The target is a PilZ domain-containing protein from Thalassoglobus.

Target sequence: MSSSSKSTSETSTPVCRRKGERSPLPVEVKILVAERAISGIVRDVTMDTKGGGHAIGISLMHFEPLSVDSEYVCQTVTQVKQLPGEFKVQVRWCRYFEDEAFVSGGIIQ

Starting minibinder sequence: MKKRKERRKLLRKFAKIMSKLLESNGYSLDPNFEKAKGVFTPEFLNALARVYQEYVTRKYNVDISVDEIIEYFLKALQ

Modelled complex:
């Protein structure tokens, strides 16, 4: 019956699903920064719980800081189901982790 | 400048970073750890070591092999 969803038209508070279904995914990536690529590692991804299980959020580790609000093209080194071979990440935060390592979180575009 | 001390310091840094990474992701550092505990695999460890080796070479101009990095880290897990 009520699949026509009387509430869909009004309350559109599109919440970022960064904290949806988190899945560990330690995979090497190349992060394209300006005219070069740096190597980094995916730590985990946030999966869209509605749209058939594609990643919408990502956490990365890398050894150079990334700019918040910037977009970077990333390329997976190993093929995995959760990520396309190439994708864009808009960095939402970047934090110092340990010594010279940084951790970033972002939205897959 | 003592390159041997710098190399050892950089190897120790990798072990610290990787241990913290594994702990923060809930991975066990138990010597009995197997791939059944998740994604800690030789392939993953090699990838982490390659990323670190590339960074260390670029920033410090220090020649450390991937094998040295991995060996030191595995010994630190004991």
């Amino acid at each position: 019956m009520s699949s026509s969803s009387k509430s869909t038209s009004e309350t559109s508070t599109p919440v970022c699903r960064r904290k949806g279904e988190r899945s560990p995914l330690p995979v090497e990536v190349k992060i394209l920064v300006a005219e070069r690529a740096i190597s980094g590692i995916v730590r985990d991804v946030t999966m869209d719980t509605k749209g058939g299980g594609h990643a919408i959020g990502i956490s990365l580790m890398h050894f150079e800081p990334l700019s918040v609000d910037s977009e970077y093209v990333c390329q997976t080194v190993t093929q995995v189901k959760q990520l396309p071979g190439e994708f864009k990440v808009q960095v939402r935060w970047c934090r110092y982790f340990e010594d010279e390592a940084f951790v970033s979180g972002g939205i897959i575009q | 400048m003592k390159k041997r001390k710098e190399r050892r310091k950089l190897l120790r840094k990798f072990a610290k970073i990787m241990s913290k990474l594994l702990e923060s992701n809930g991975y066990s550092l138990d010597p009995n750890f197997e791939k059944a505990k998740g994604v800690f695999t030789p392939e993953f460890l090699n990838a982490l070591a390659r990323v670190y080796q590339e960074y260390v070479t670029r920033k410090y101009n220090v020649d450390i092999s991937v094998d040295e990095i991995i060996e030191y880290f595995l010994k630190a897990l004991q």

Every structure and binding outcome here is a computer prediction, not a measurement.

## Variant 1: V51A

The binder's V51, on helix 3, rests against the target's E28, S39 and F63. If we swap in V51A, does the binder hold on any differently?

Prediction: Not really, so the starting design stays.

A51 gives up those contacts and meets the target's G40 instead. A smaller nonpolar side chain seems to be enough here.

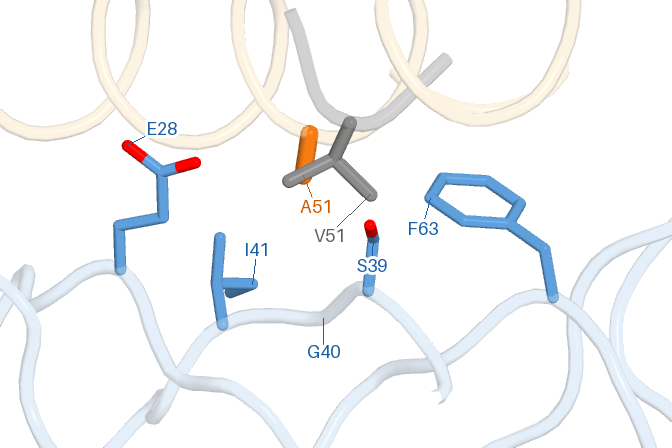
V51A beside target residues E28, S39, G40, I41 and F63, with the old side chain gray, the new one orange and the target's residues blue. In every panel, a dashed line is a polar contact in that particular model; the text follows the consensus of the predictions, so the two can differ.

## Variant 2: I17F/Y52F

On binder helix 1, I17 nestles against the target's M61, E98 and A101, while Y52 on helix 3 meets the target's F63. What is the effect of I17F/Y52F on binding?

Prediction: Negative.

Neither new side chain can be placed reliably. A ring may be too bulky at position 17, but the two mutations cannot be judged separately.

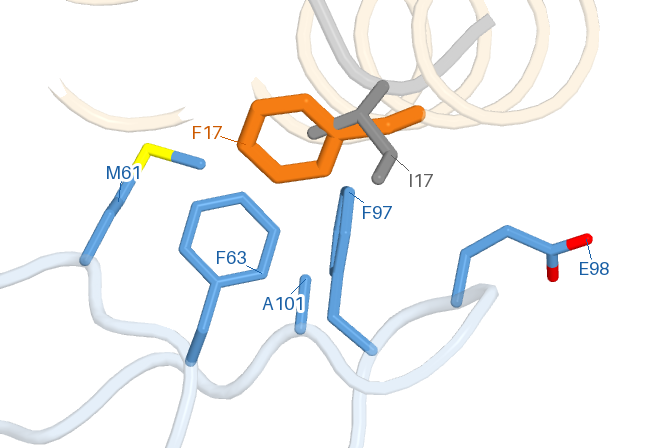
I17F with the target's M61, F63, F97, E98 and A101.

## Variant 3: Y60F

The binder's Y60 lies against the target's E100 and hydrogen-bonds to it. Does Y60F, which removes the hydroxyl, improve binding?

Prediction: No, binding is neither better nor worse.

F60 only grazes E100, which suggests that this hydrogen bond contributes little.

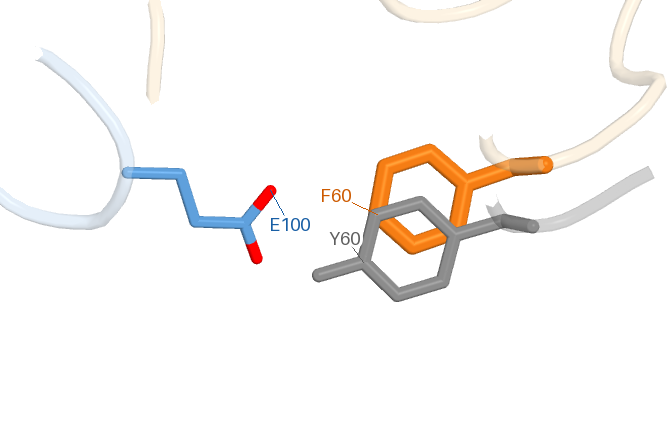
Y60F next to the target's E100.

## Variant 4: A47S

A47, on binder helix 3, contacts the target's E28. True or false: A47S would boost affinity?

Prediction: False; computed affinity stays level.

S47 makes only glancing contact with the target's P26, E28 and I41. Serine adds polarity but little bulk, probably too little to fill the space.

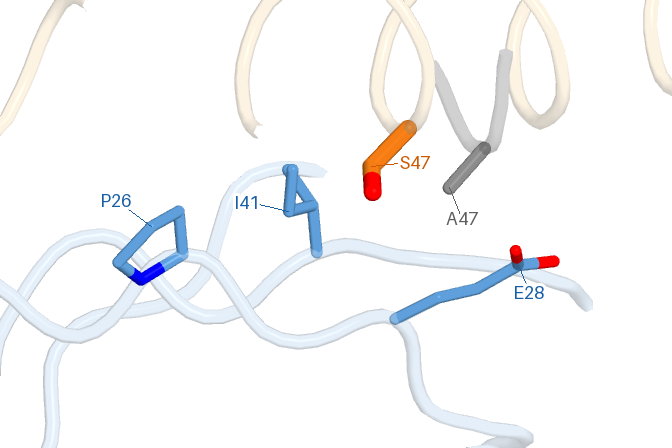
A47S near the target's P26, E28 and I41.

## Variant 5: K13M/V51A

The binder's K13, on helix 1, touches the target's D99 and forms a salt bridge with E100; the binder's V51 meets E28, S39 and F63. Does K13M/V51A help or harm binding?

Prediction: Neither, really.

M13 lies along the target's D99 and E100, and A51 against its S39 and G40. Since V51A alone is also neutral, the lost salt bridge looks dispensable.

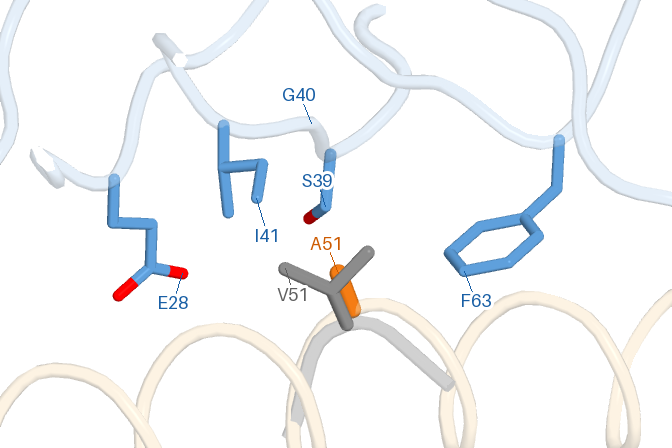
V51A among the target's E28, S39, G40, I41 and F63.

## Variant 6: K16R

K16, on binder helix 1, just brushes the target's E98. Is the binder worse after K16R than the best design so far?

Prediction: No, it is expected to bind better, and K16R is carried forward.

R16 forms a salt bridge with the target's D99, probably because arginine's longer reach and broad charged tip suit this acidic loop. The binder's E54 also pairs with the target's K30, but that happens in the neutral variants too.

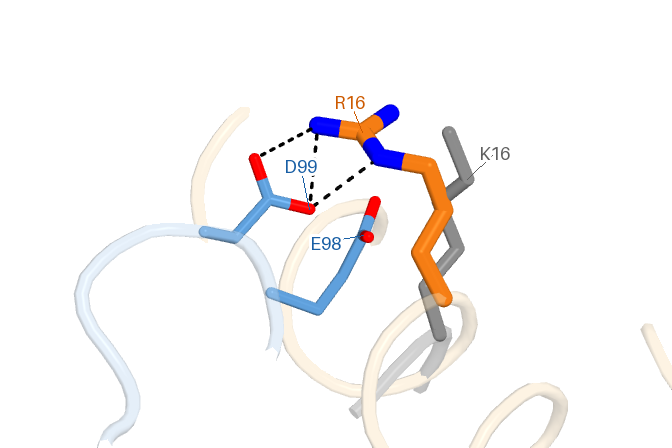
K16R beside the target's E98 and D99.

## Variant 7: V51R/Y55K

The binder's V51 now sits against the target's E28, S39, G40 and F63. A turn further along, the binder's Y55 touches F63 and hydrogen-bonds to E100. Does swapping in V51R/Y55K change the binder's hold?

Prediction: Yes, its modelled hold is far weaker.

No reliable bound arrangement emerges. Long, charged side chains probably suit the nonpolar surface around the target's F63 poorly, though either mutation could be responsible.

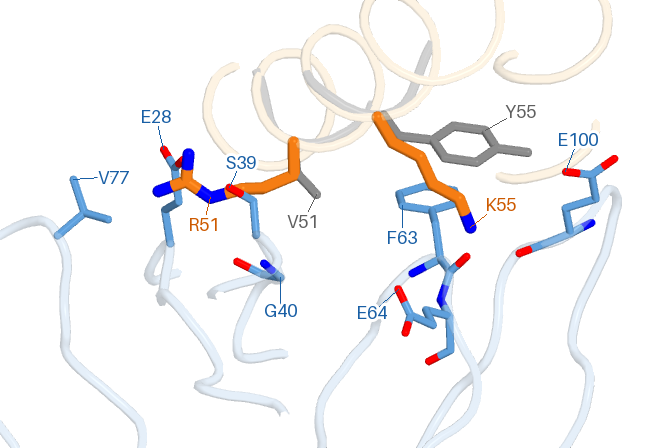
V51R/Y55K laid onto the earlier design's pose, with the target's E28, S39, G40, F63, E64, V77 and E100.

## Variant 8: E54D

E54, on binder helix 3, pairs with the target's K30, hydrogen-bonds to S39 and sits near the similarly charged E28. What does E54D do for binding?

Prediction: Neutral.

The shorter D54 keeps both bonds and is no longer close to E28. Easing that repulsion apparently matters little, and E54 stays.

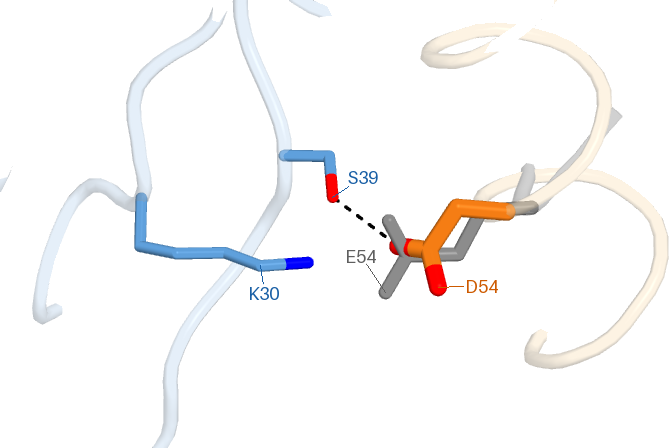
E54D with the target's K30 and S39.

## Variant 9: K20Y

K20, on binder helix 1, lies across the target's F97 and E98, hydrogen-bonding to the F97 backbone and forming a salt bridge with E98. Is K20Y an improvement in binding?

Prediction: No, a regression.

Y20 still touches F97 but loses both polar links. An aromatic ring seems a poor substitute for lysine's charged tip.

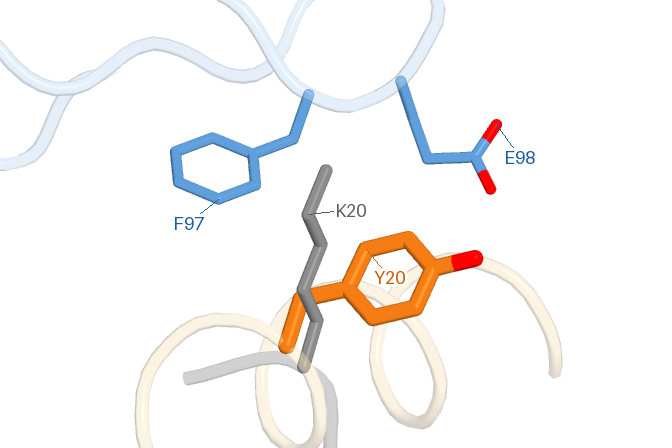
K20Y beside the target's F97 and E98.

## Variant 10: K20E

K20E reverses the charge of the same binder lysine, the partner of the target's F97 and E98. True or false: this would raise affinity?

Prediction: False; computed affinity goes down.

E20 still touches both residues, but loses the hydrogen bond and puts a negative charge beside E98. Together with K20Y, this suggests that position 20 needs lysine's polar bonds as well as contact.

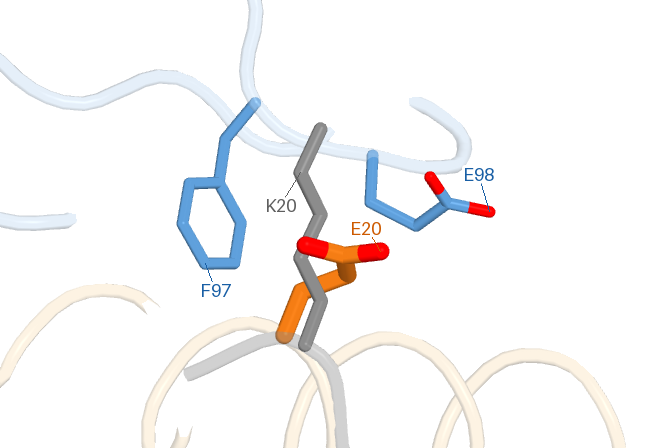
K20E beside the target's F97 and E98.

## Variant 11: A47V

In the best design so far, the binder's A47 touches the target's I41. Put plainly, does A47V help or harm binding?

Prediction: It helps, and A47V joins K16R in the design.

V47 reaches the target's P26, V27 and E28 as well as I41. Its branched, nonpolar side chain likely fills space that alanine and serine leave open.

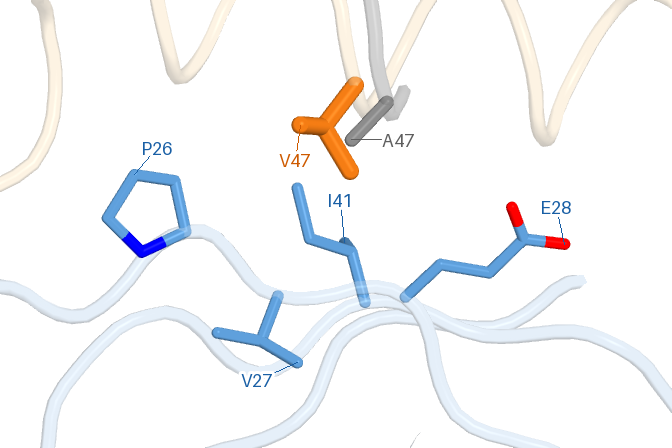
A47V with the target's P26, V27, E28 and I41.

## Variant 12: L21H/Y55F

L21, on binder helix 1, leans on the target's M61 and F97. The binder's Y55 contacts the target's F63 and E100, hydrogen-bonding to the latter. Does L21H/Y55F make a worse binder than the best design so far?

Prediction: No, it is expected to bind better, and both mutations are kept.

H21 retains only F97, while F55 keeps both neighbours without the hydrogen bond. Elsewhere, the binder's R16 settles against the target's E98 and the binder's L48 against F63, though V47 slips off the target's P26. The overall fit may improve, but the contacts give no clear explanation, and neither mutation can be credited alone.

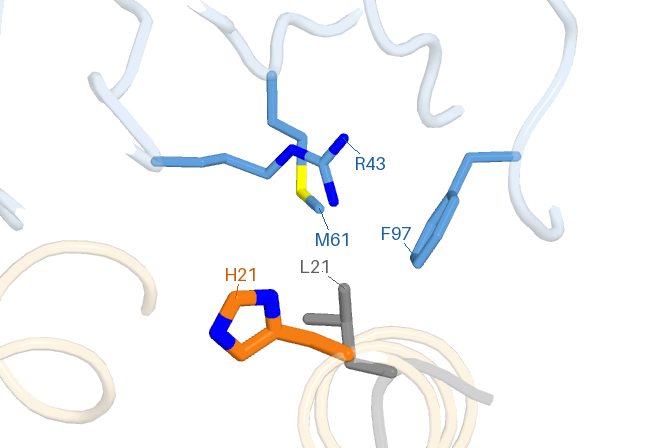
L21H near the target's R43, M61 and F97.

## Variant 13: F44L

F44, on binder helix 3, spans the target's P26, I41 and R43. With F44L swapped in, does the binder hold on differently?

Prediction: Yes, its modelled grip loosens.

L44 reaches only P26, and the binder's L48 loses the target's F63. New contacts from the binder's H21 and S24 do not seem to make up for the ring's broad coverage.

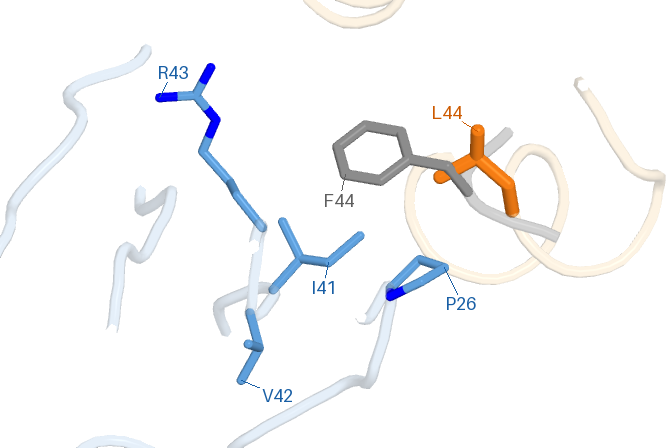
F44L with the target's P26, I41, V42 and R43.

## Variant 14: K13R

The binder's K13 rests on the target's D99 and pairs with E100. What is the effect of K13R on binding?

Prediction: Neutral.

R13 makes the same contacts. Unlike at position 16, arginine finds no new partner, which may be why it adds nothing.

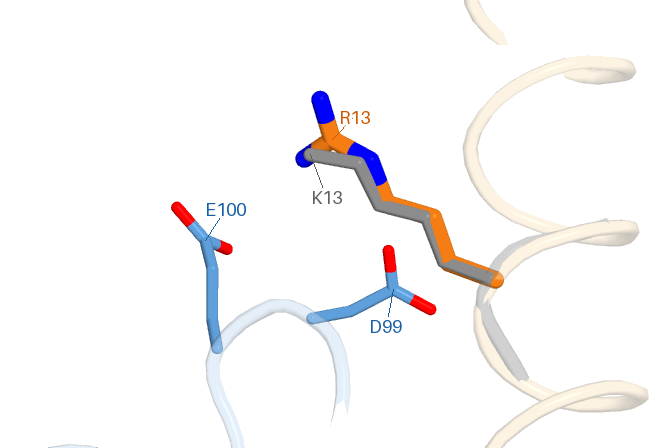
K13R beside the target's D99 and E100.

## Variant 15: R50N

R50, on binder helix 3, forms a salt bridge with the target's E28. Does R50N represent an improvement?

Prediction: No, binding comes out about the same.

N50 hardly reaches E28. The lost bridge may be worth little, as is common when water competes for the charges.

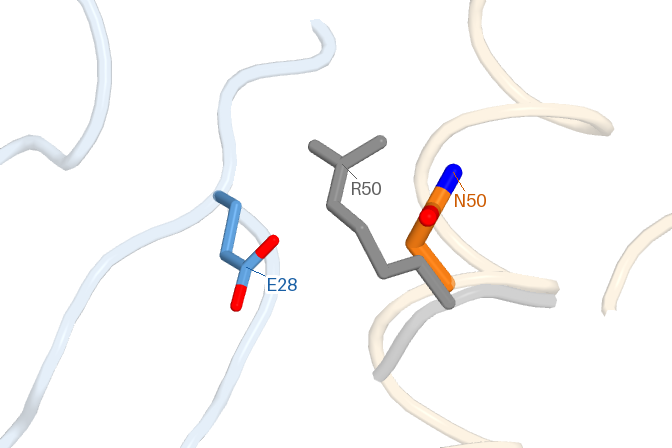
R50N next to the target's E28.

## Variant 16: F44S

F44S replaces the binder ring that covers the target's P26, I41 and R43 with a small polar group. True or false: affinity would rise?

Prediction: False; computed affinity falls.

Like leucine, serine keeps only P26, and the binder's L48 again loses the target's F63. With both nonpolar and polar replacements falling short, the ring's size and shape probably matter.

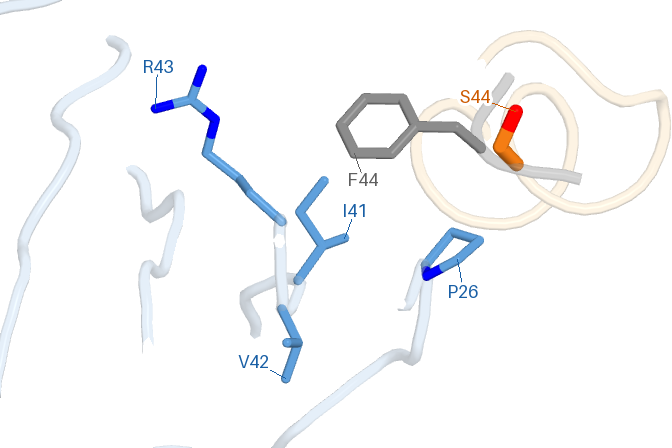
F44S with the target's P26, I41, V42 and R43.

## Variant 17: I17Q

The binder's I17 is now surrounded by the target's M61, F97, E98, D99 and A101. Does I17Q help or harm binding?

Prediction: It harms, by a large margin.

Q17 keeps F97 and E98 and hydrogen-bonds to the E98 backbone, but loses the rest. The binder's K13 and R16 also lose their salt bridges to the target's E100 and D99, respectively. Isoleucine likely acts as a hydrophobic anchor that positions its charged neighbours.

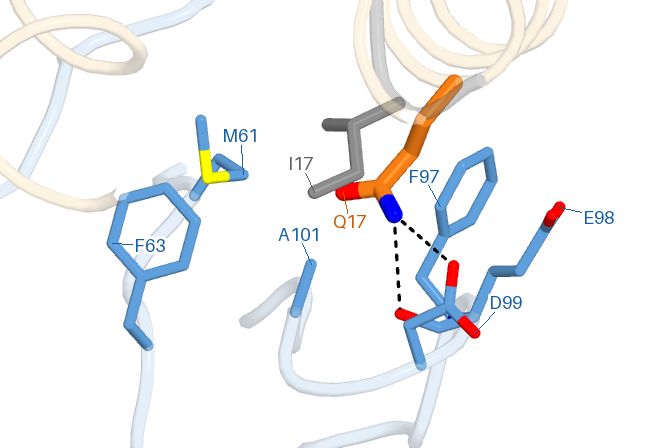
I17Q among the target's M61, F63, F97, E98, D99 and A101.

## Variant 18: L48I

L48, on binder helix 3, fits against the target's I41, M61 and F63. Does L48I leave the binder worse than the best design so far?

Prediction: Yes, it is expected to bind worse.

I48 keeps I41 and M61 but misses F63, and the binder's F44 loses the target's R43. Branching closer to the backbone probably spoils the fit, even though the side chain is just as large and nonpolar.

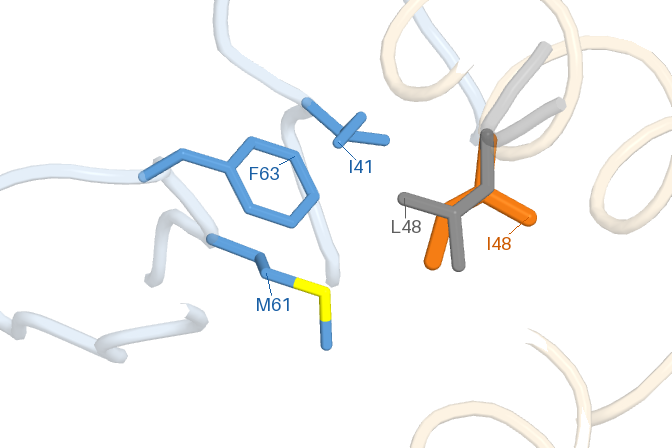
L48I with the target's I41, M61 and F63.

## The final design and its lessons

The best design overall carries K16R/L21H/A47V/Y55F. It is predicted to bind far better than the start, with a confidently modelled interface.

Final sequence: MKKRKERRKLLRKFARIMSKHLESNGYSLDPNFEKAKGVFTPEFLNVLARVYQEFVTRKYNVDISVDEIIEYFLKALQ

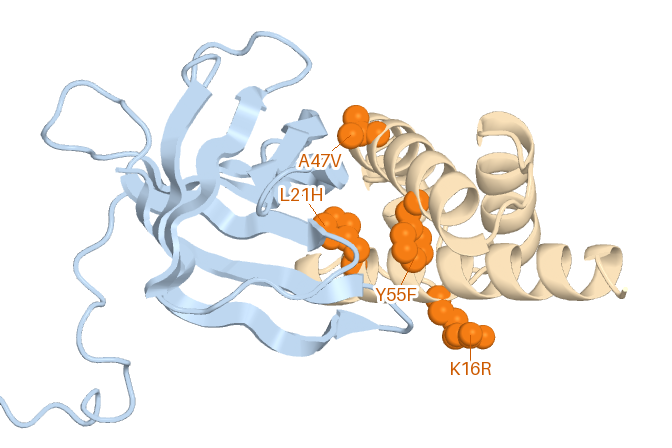
The final complex, with the target pale blue, the binder pale orange and the side chains that differ from the start as orange spheres.

The predictions favor a closely fitted nonpolar core over the target's P26, I41, M61 and F63. On the binder, that means isoleucine at 17, a broad ring at 44, valine rather than alanine or serine at 47, and leucine at 48. Histidine at 21 and phenylalanine at 55 are supported only as a pair.

Beside that core, they favor positive side chains that reach the target's acidic E98 and D99: arginine at binder position 16 and lysine at 20. The polar bonds from binder positions 13, 50 and 60 appear individually optional, while 51 tolerates alanine and 54 aspartate.

The binder changes to avoid are glutamine at 17, loss of the positive charge at 20, a smaller side chain at 44 and isoleucine at 48, along with the pairs I17F/Y52F and V51R/Y55K. The largest predicted losses come with polar or charged side chains facing the target's nonpolar patch around M61 and F63.